# Editing a minibinder against a rhodanese domain-containing protein

The binder covers a surface made of one helix face, short stretches of strand and several loops rich in proline and glycine. That surface belongs to the target, a rhodanese domain-containing protein from Actinomycetota.

Target sequence: MAVGTNRRTLEELLDAARARIKQLEPAQAFAEAERGAVLIDIRSDFDRERDGIIPGSLHIPRTVLEWRLDPESSWRNPHVGGLDEQILLLCDHGFSSSFAAANLIDLGFARAGDIVGGFAAWQAAGLPTSPSPRYRRQPGEPAGMRPADP

Starting binder, 68 residues: QPGYSGIIYNFLKRQLKYYKDRLENGGDDDDDDDEKDIEYLEDLMELLKSGKDPQEVYNKYEYYFDYQ

The predicted pose of the binder on its target:
Amino acid sequence: MAVGTNRRTLEELLDAARARIKQLEPAQAFAEAERGAVLIDIRSDFDRERDGIIPGSLHIPRTVLEWRLDPESSWRNPHVGGLDEQILLLCDHGFSSSFAAANLIDLGFARAGDIVGGFAAWQAAGLPTSPSPRYRRQPGEPAGMRPADP
Amino acid sequence: QPGYSGIIYNFLKRQLKYYKDRLENGGDDDDDDDEKDIEYLEDLMELLKSGKDPQEVYNKYEYYFDYQ
């Protein structure tokens, strides 16, 4: 009784996340990236190897995203700038990226958003893609680990 | 090639900033490879400015940093 009456559905959670972020269609995200927005691909290595990547995007898997972006994290990705950056997340189909972008809002990235329809929609729009590179981490990136318990 | 040259340029600029910051603020362990990497990134950015196809420039970046 208490669990069922005090829960929220997946759709309610997704709607709440999307109300806090900016969602851009692929062509809009392309235009913003051309002007300096940072595209971050949160897909798995498997998805990238299967379907390809967006050239010039950064790869930060969903499982470590917050550790890579929080300015106070010792695991921070050195290629991401400050809290004023416009960050546009992409996943496969534009669902998990909405939750992730809402987390980035909480971390202080006030301009965080995602790409409607994710990589699938980007590809369907005929926007640039490339095969996944062999080496997946950028120079200086920490490994894809979470912090150990202190 | 029009379209997406800004994306590749900004990507290279972020890579370049990382290496320059490390070189300027690094300790005694500065590496000759950092200077080579900086020079290569600058060359790639000049290719973009000259109108080189952004896809070809990205492919050059990927090949260089893929341990080749």

The binder's first helix runs from target F30 and E34, past P55 and L58, to H79 and P139. Its third helix meets target I53, P55 and the loop around P133. All structures and outcomes here are computer predictions, not measurements. Each design adds its edits to the current lead, at first the starting binder.

## Y4F

Binder Y4, early in the first helix, rests against target F30, P55 and P128 and has a backbone hydrogen bond to E34. What happens when Y4F removes its hydroxyl?

Result: The edit is predicted to strengthen binding, and this design becomes the current lead. The ring keeps its nonpolar partners, though the hydrogen bond is gone. A patch of phenylalanine and prolines probably suits the less polar ring.

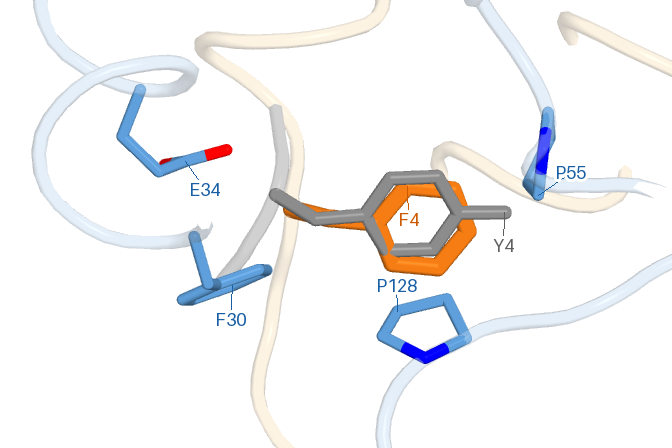
Y4F beside target F30, E34, P55 and P128, with the old side chain gray, the new one orange and target residues blue. Only one of the repeated predictions is pictured each time, with dashes for its possible hydrogen bonds; some don't hold up in repeat predictions, and the text doesn't count them.

## Q55M

Binder Q55, in the third helix, hydrogen-bonds to target S130. How does nonpolar methionine fare there in Q55M?

Result: Predicted binding is about the same, so the current lead stays. Methionine lies against target P55 instead, while binder N10 loses its contacts with target E34 and G36. Gains and losses may cancel.

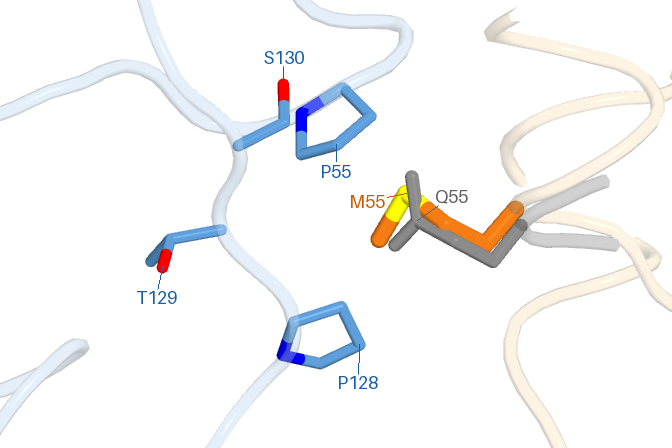
Q55M with target P55, P128, T129 and S130.

## Q15L/D66E

Binder Q15, in the first helix, hydrogen-bonds to target H79, and binder D66, in the third, grazes target P133. What does Q15L/D66E do?

Result: The pair is computed to be neutral and is not kept. Leucine only brushes target H79, and glutamate just reaches target Y135 and P150. The glutamine's hydrogen bond appears dispensable.

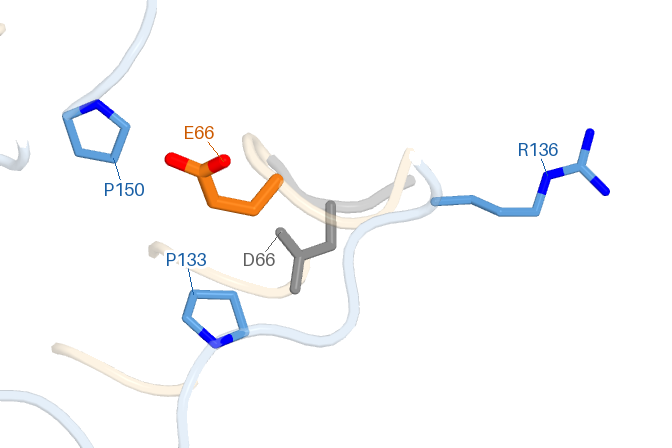
D66E with target P133, R136 and P150.

## Q15F

What if Q15F replaces that same glutamine, the hydrogen-bond partner of target H79, with an aromatic ring?

Result: Binding is predicted to change little, and the current lead stands. The ring reaches target L58, H79, Q138 and P139, and binder R14 gains a salt bridge to target E85. Broader contact brings no evident benefit here.

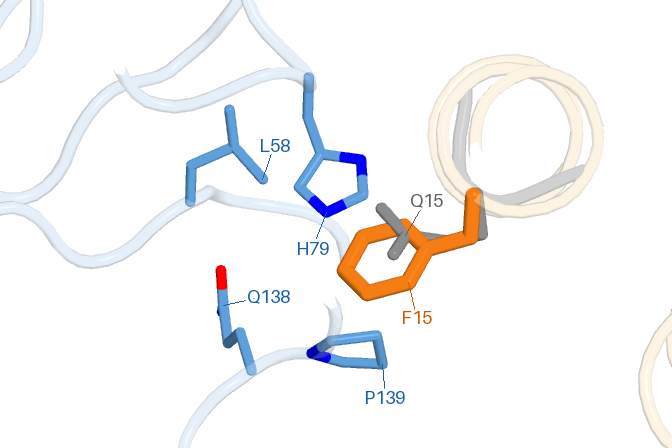
Q15F with target L58, H79, Q138 and P139.

## I7M/Y61R

Binder I7, in the first helix, nestles among target F30, A33, E34 and G56, with a backbone hydrogen bond to E34. Binder Y61, in the third, skims target P139. How does I7M/Y61R compare?

Result: The pair is predicted to weaken binding and is dropped. The binder shifts, methionine retains only target F30 and A33, and arginine finds no lasting partner. Losing the isoleucine's fit may be responsible, but so may the added charge.

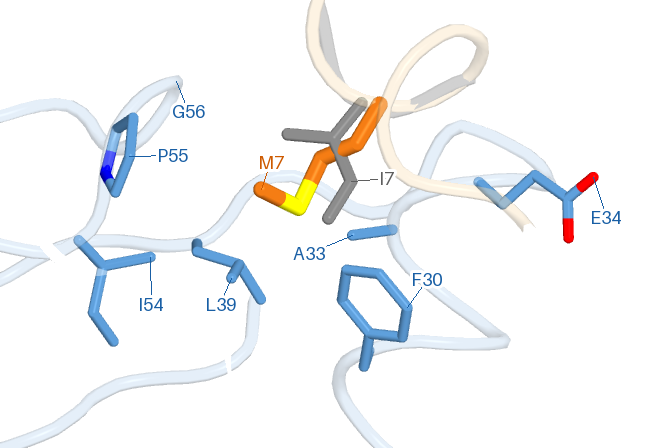
I7M with target F30, A33, E34, P55 and G56.

## Q15I/Q55A

Binder Q15 and Q55 hydrogen-bond to target H79 and S130, respectively. What follows when Q15I/Q55A removes both amides?

Result: This design is computed to be strongly unfavorable and is discarded. Isoleucine touches target H79, alanine holds nothing steadily, and the binder moves, losing the backbone bonds from its G6 and I7 to target E34. Each glutamine can be replaced without cost in other designs, so the cause may be their joint loss or these particular replacements.

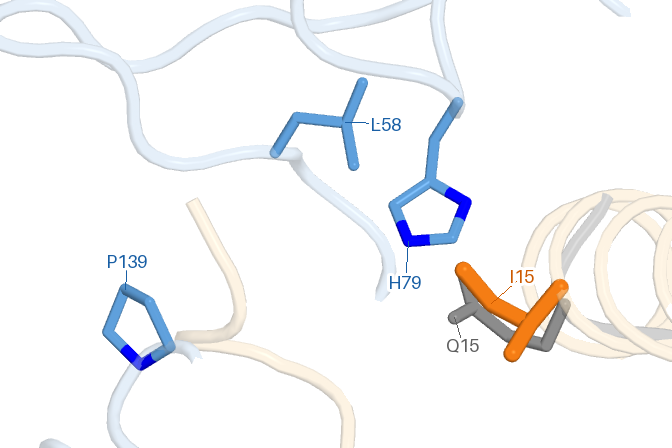
Q15I with target L58, H79 and P139.

## I7V

Binder I7 contacts target F30, A33, E34 and G56. Does it matter if I7V shortens it by one carbon?

Result: The edit is predicted to impair binding, so isoleucine stays. Valine keeps the other partners and the backbone bond but no longer reaches target G56. Isoleucine probably fills this space more completely.

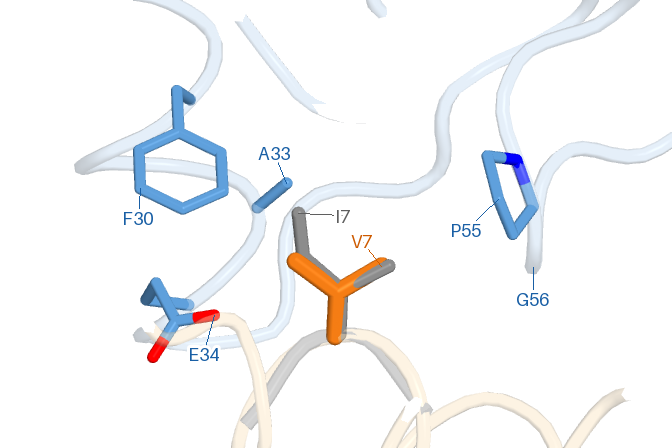
I7V with target F30, A33, E34, P55 and G56.

## Y18T

Binder Y18, late in the first helix, lies across target P78, H79 and G140. What comes of a small polar side chain, Y18T?

Result: Predicted binding holds level, and the edit is not adopted. Threonine loses target G140 but hydrogen-bonds to H79 and the backbone of P78, which may make up for the missing ring.

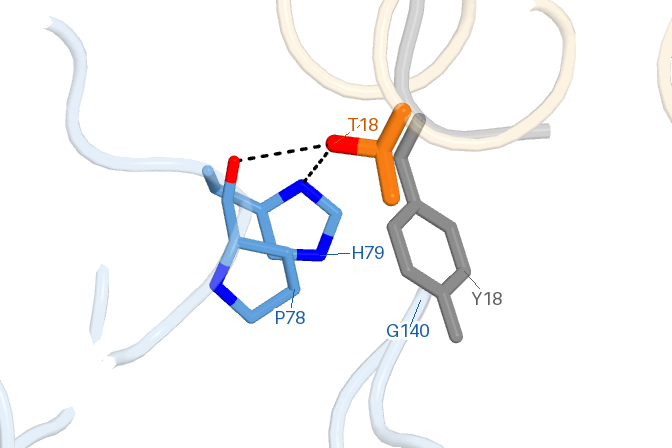
Y18T with target P78, H79 and G140.

## Q15F/Y61F

Binder Q15 bonds to target H79, while binder Y61 makes glancing contact with target P139. What happens when Q15F/Y61F puts phenylalanine at both?

Result: The pair is predicted to improve binding and joins Y4F in the current lead. Binder F15 meets target L58, H79, Q138 and P139, and binder F61 settles against that same proline, although binder G6 and I7 lose their backbone bonds to target E34. Since Q15F alone is neutral, Y61F seems to matter, either by itself or by helping to enclose the proline.

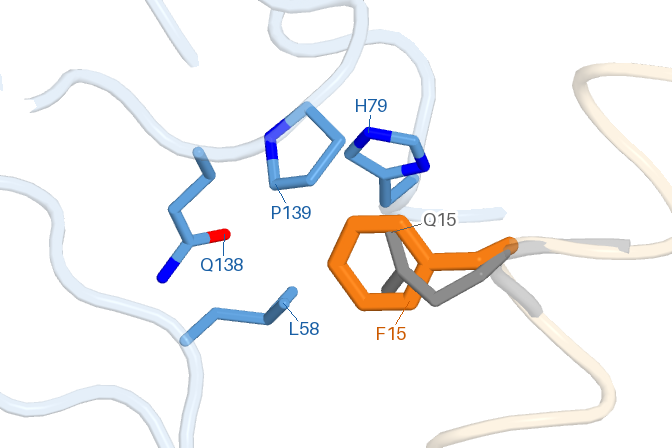
Q15F among target L58, H79, Q138 and P139.

## R14I/Y19I

In the first helix, binder R14 lies along target V38 and H79, and binder Y19 lightly touches target P139 and G140. How does R14I/Y19I fare?

Result: The design is computed to be unfavorable and is set aside. Binder I14 keeps target H79 but loses V38, and binder I19 meets target G140. Hydrogen bonds near the start of the helix also rearrange. Shorter reach may be the problem, though neither edit is tested alone.

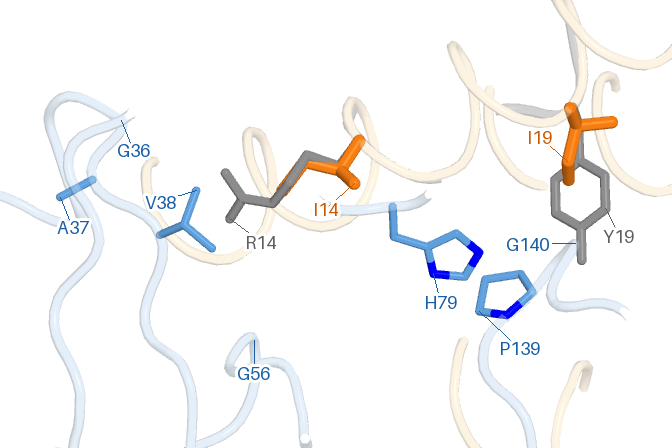
R14I/Y19I with target V38, H79, P139 and G140.

## I7V/Y58L

Binder I7 now touches target F30, A33 and E34, and binder Y58, in the third helix, covers target I53 and P55. What does shrinking both with I7V/Y58L do?

Result: Binding is predicted to weaken, leaving the current lead in place. Valine keeps the same partners, while leucine loses target I53. Because I7V alone is unfavorable in an earlier design, the leucine's share is uncertain.

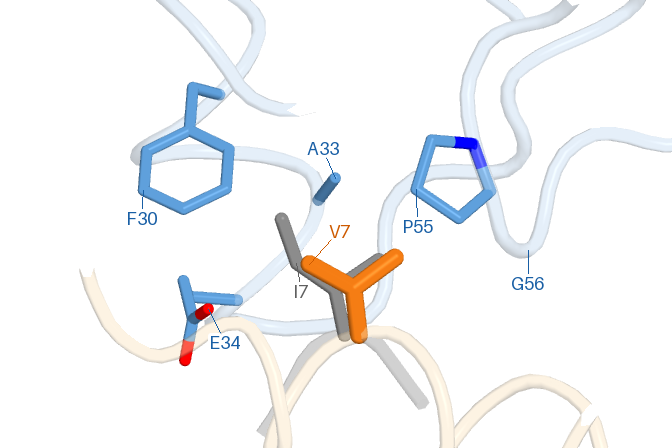
I7V beside target F30, A33, E34, P55 and G56.

## Y58K/D66M

Binder Y58 sits against target I53 and P55, and binder D66 is at the fringe of target P133 and R134. What if Y58K/D66M adds a charge at the first position and removes one at the second?

Result: The pair is predicted to impair binding severely and is rejected. The binder cannot be placed reliably, so its new contacts are unknown. Lysine may suit the nonpolar patch poorly, but a role for D66M cannot be excluded.

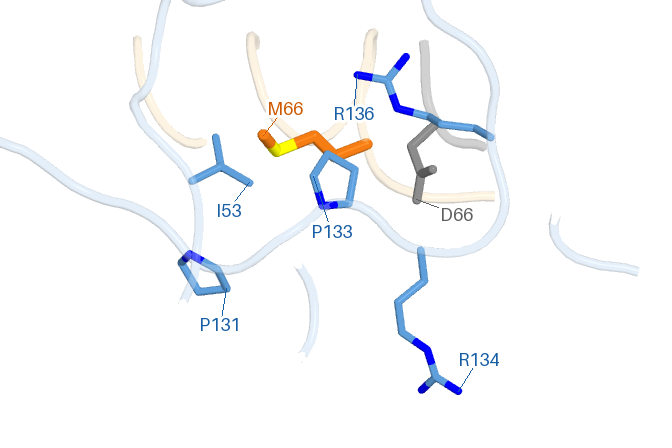
D66M, overlaid on the current lead's pose, with target P133, R134 and R136.

## F65M

Binder F65, late in the third helix, leans on target P139. How does a flexible chain compare with the ring in F65M?

Result: The edit is computed to be favorable and enters the current lead. Methionine touches target R136 as well as P139, and binder Y18 now reaches that proline too. A bendable side chain may follow this loop more closely than a rigid ring.

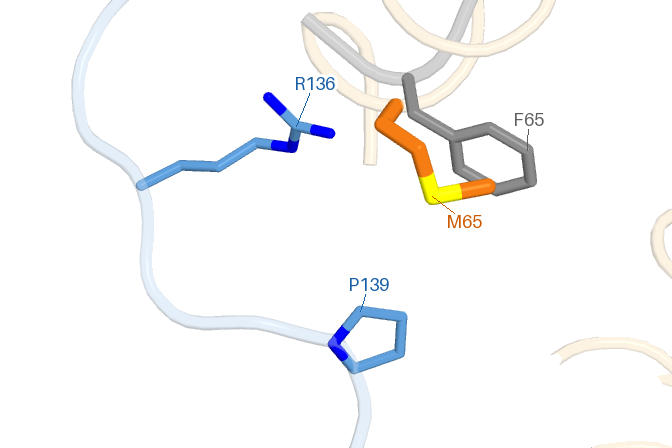
F65M with target R136 and P139.

## R14I/Y18N

Binder R14 contacts target V38. Binder Y18 spans target P78, H79, P139 and G140, hydrogen-bonding to the glycine's backbone. What is the effect of R14I/Y18N?

Result: Binding is predicted to weaken greatly, and neither edit is kept. No dependable bound arrangement emerges. Threonine is tolerated at binder position 18 earlier, so ring loss alone may not explain this; R14I, common to two unfavorable designs, could contribute.

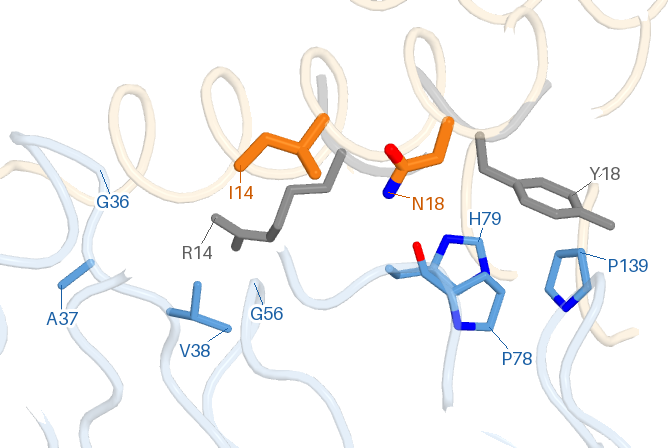
R14I/Y18N, overlaid on the current lead's pose, with target V38, P78, H79 and P139.

## G3A

Binder G3, in the loop before the first helix, grazes target F30 and E34. Does adding a methyl group with G3A make a difference?

Result: The edit is computed to be neutral, and glycine stays. Alanine makes no consistent contact, probably because it lies at the rim. Binder G6 and I7 regain backbone bonds to target E34, while binder N10 loses one to target A33.

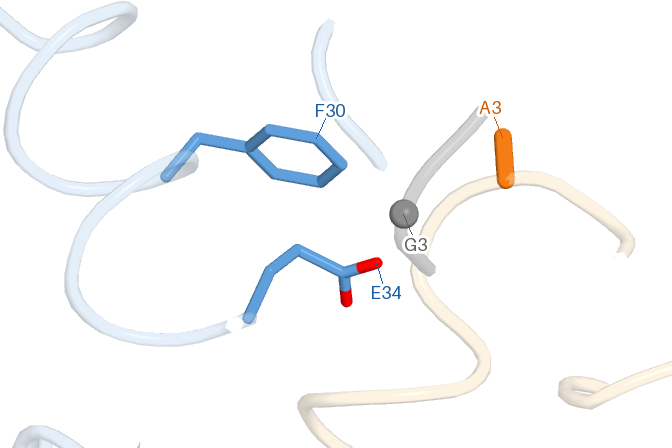
G3A with target F30 and E34.

## E62T/D66A

In the third helix, binder E62 and D66 both form salt bridges with target R136, and the glutamate also touches target P133. What happens when E62T/D66A removes both charges?

Result: Predicted binding is essentially unchanged, as is the current lead. Threonine meets target P133 and Y135, alanine skims R134 and Y135, and binder R14 pairs with target E85. The lost bridges may be worth little, or the new contacts may offset them.

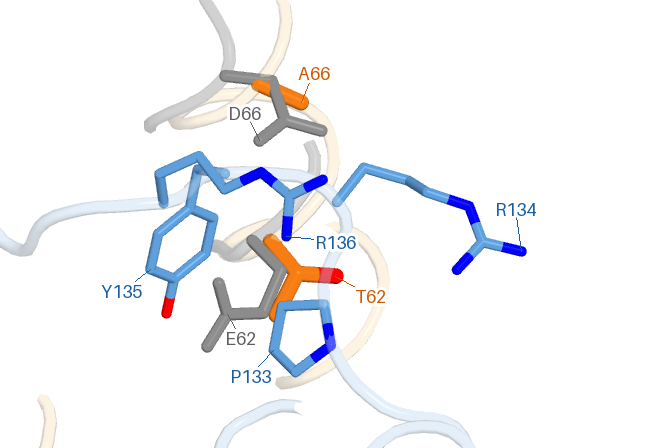
E62T/D66A with target P133, R134, Y135 and R136.

## F11I/Y19V

Binder F11, midway along the first helix, lies over target G56, S57 and L58, and binder Y19 rests on target P139. How do branched side chains fare in F11I/Y19V?

Result: The pair is computed to be highly unfavorable and is dropped. The binder's position on the target becomes uncertain. A flat ring may be needed over the target's glycine, and beta-branched residues may destabilize the helix, but the two edits cannot be separated.

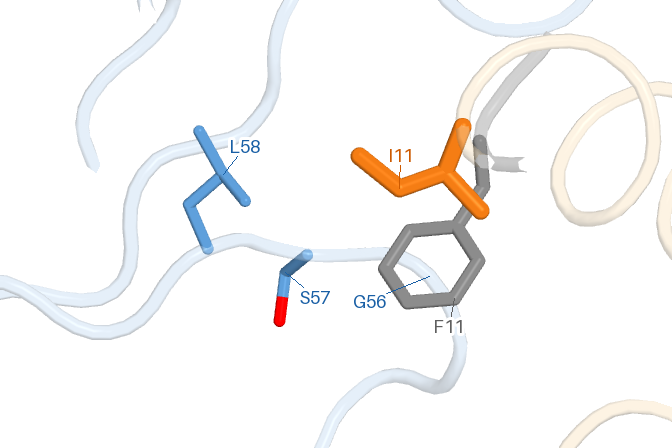
F11I, overlaid on the current lead's pose, with target G56, S57 and L58.

## Y4F/Q15F/Y61F/F65M

The best design overall carries these four edits. It is predicted to bind far more strongly than the starting binder, with a confidently modelled interface.

Final sequence: QPGFSGIIYNFLKRFLKYYKDRLENGGDDDDDDDEKDIEYLEDLMELLKSGKDPQEVYNKFEYYMDYQ

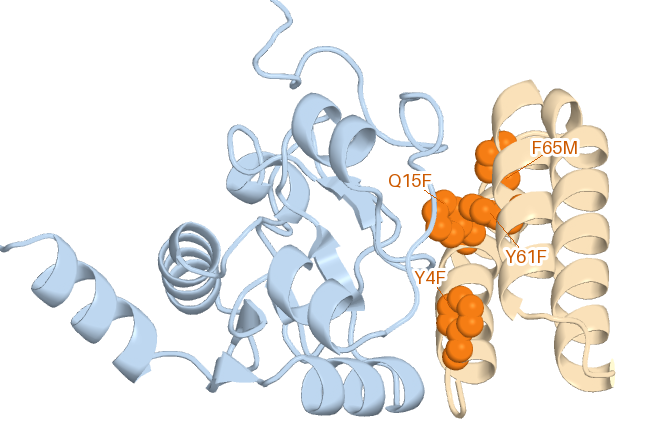
The final complex, with the target pale blue, the binder pale orange and the side chains that differ from the start as orange spheres.

## What does this target want from a binder?

The predictions favor nonpolar side chains fitted around the target's prolines. Near target F30 and P55, they prefer phenylalanine at binder position 4 and isoleucine at 7, both supported by single edits. Around target P139, they prefer methionine at binder position 65 and the phenylalanine pair at 15 and 61.

They also favor keeping binder F11 over target G56, binder Y58 on target I53 and P55, and binder R14 and Y19, though this evidence comes only from paired edits. Individual polar contacts look more negotiable, including the salt bridges to target R136.

The predictions argue against shortening binder I7, against Q15I/Q55A, and against paired edits that put smaller or charged side chains in place of the binder's rings at 11, 19 or 58, or isoleucine in place of its R14.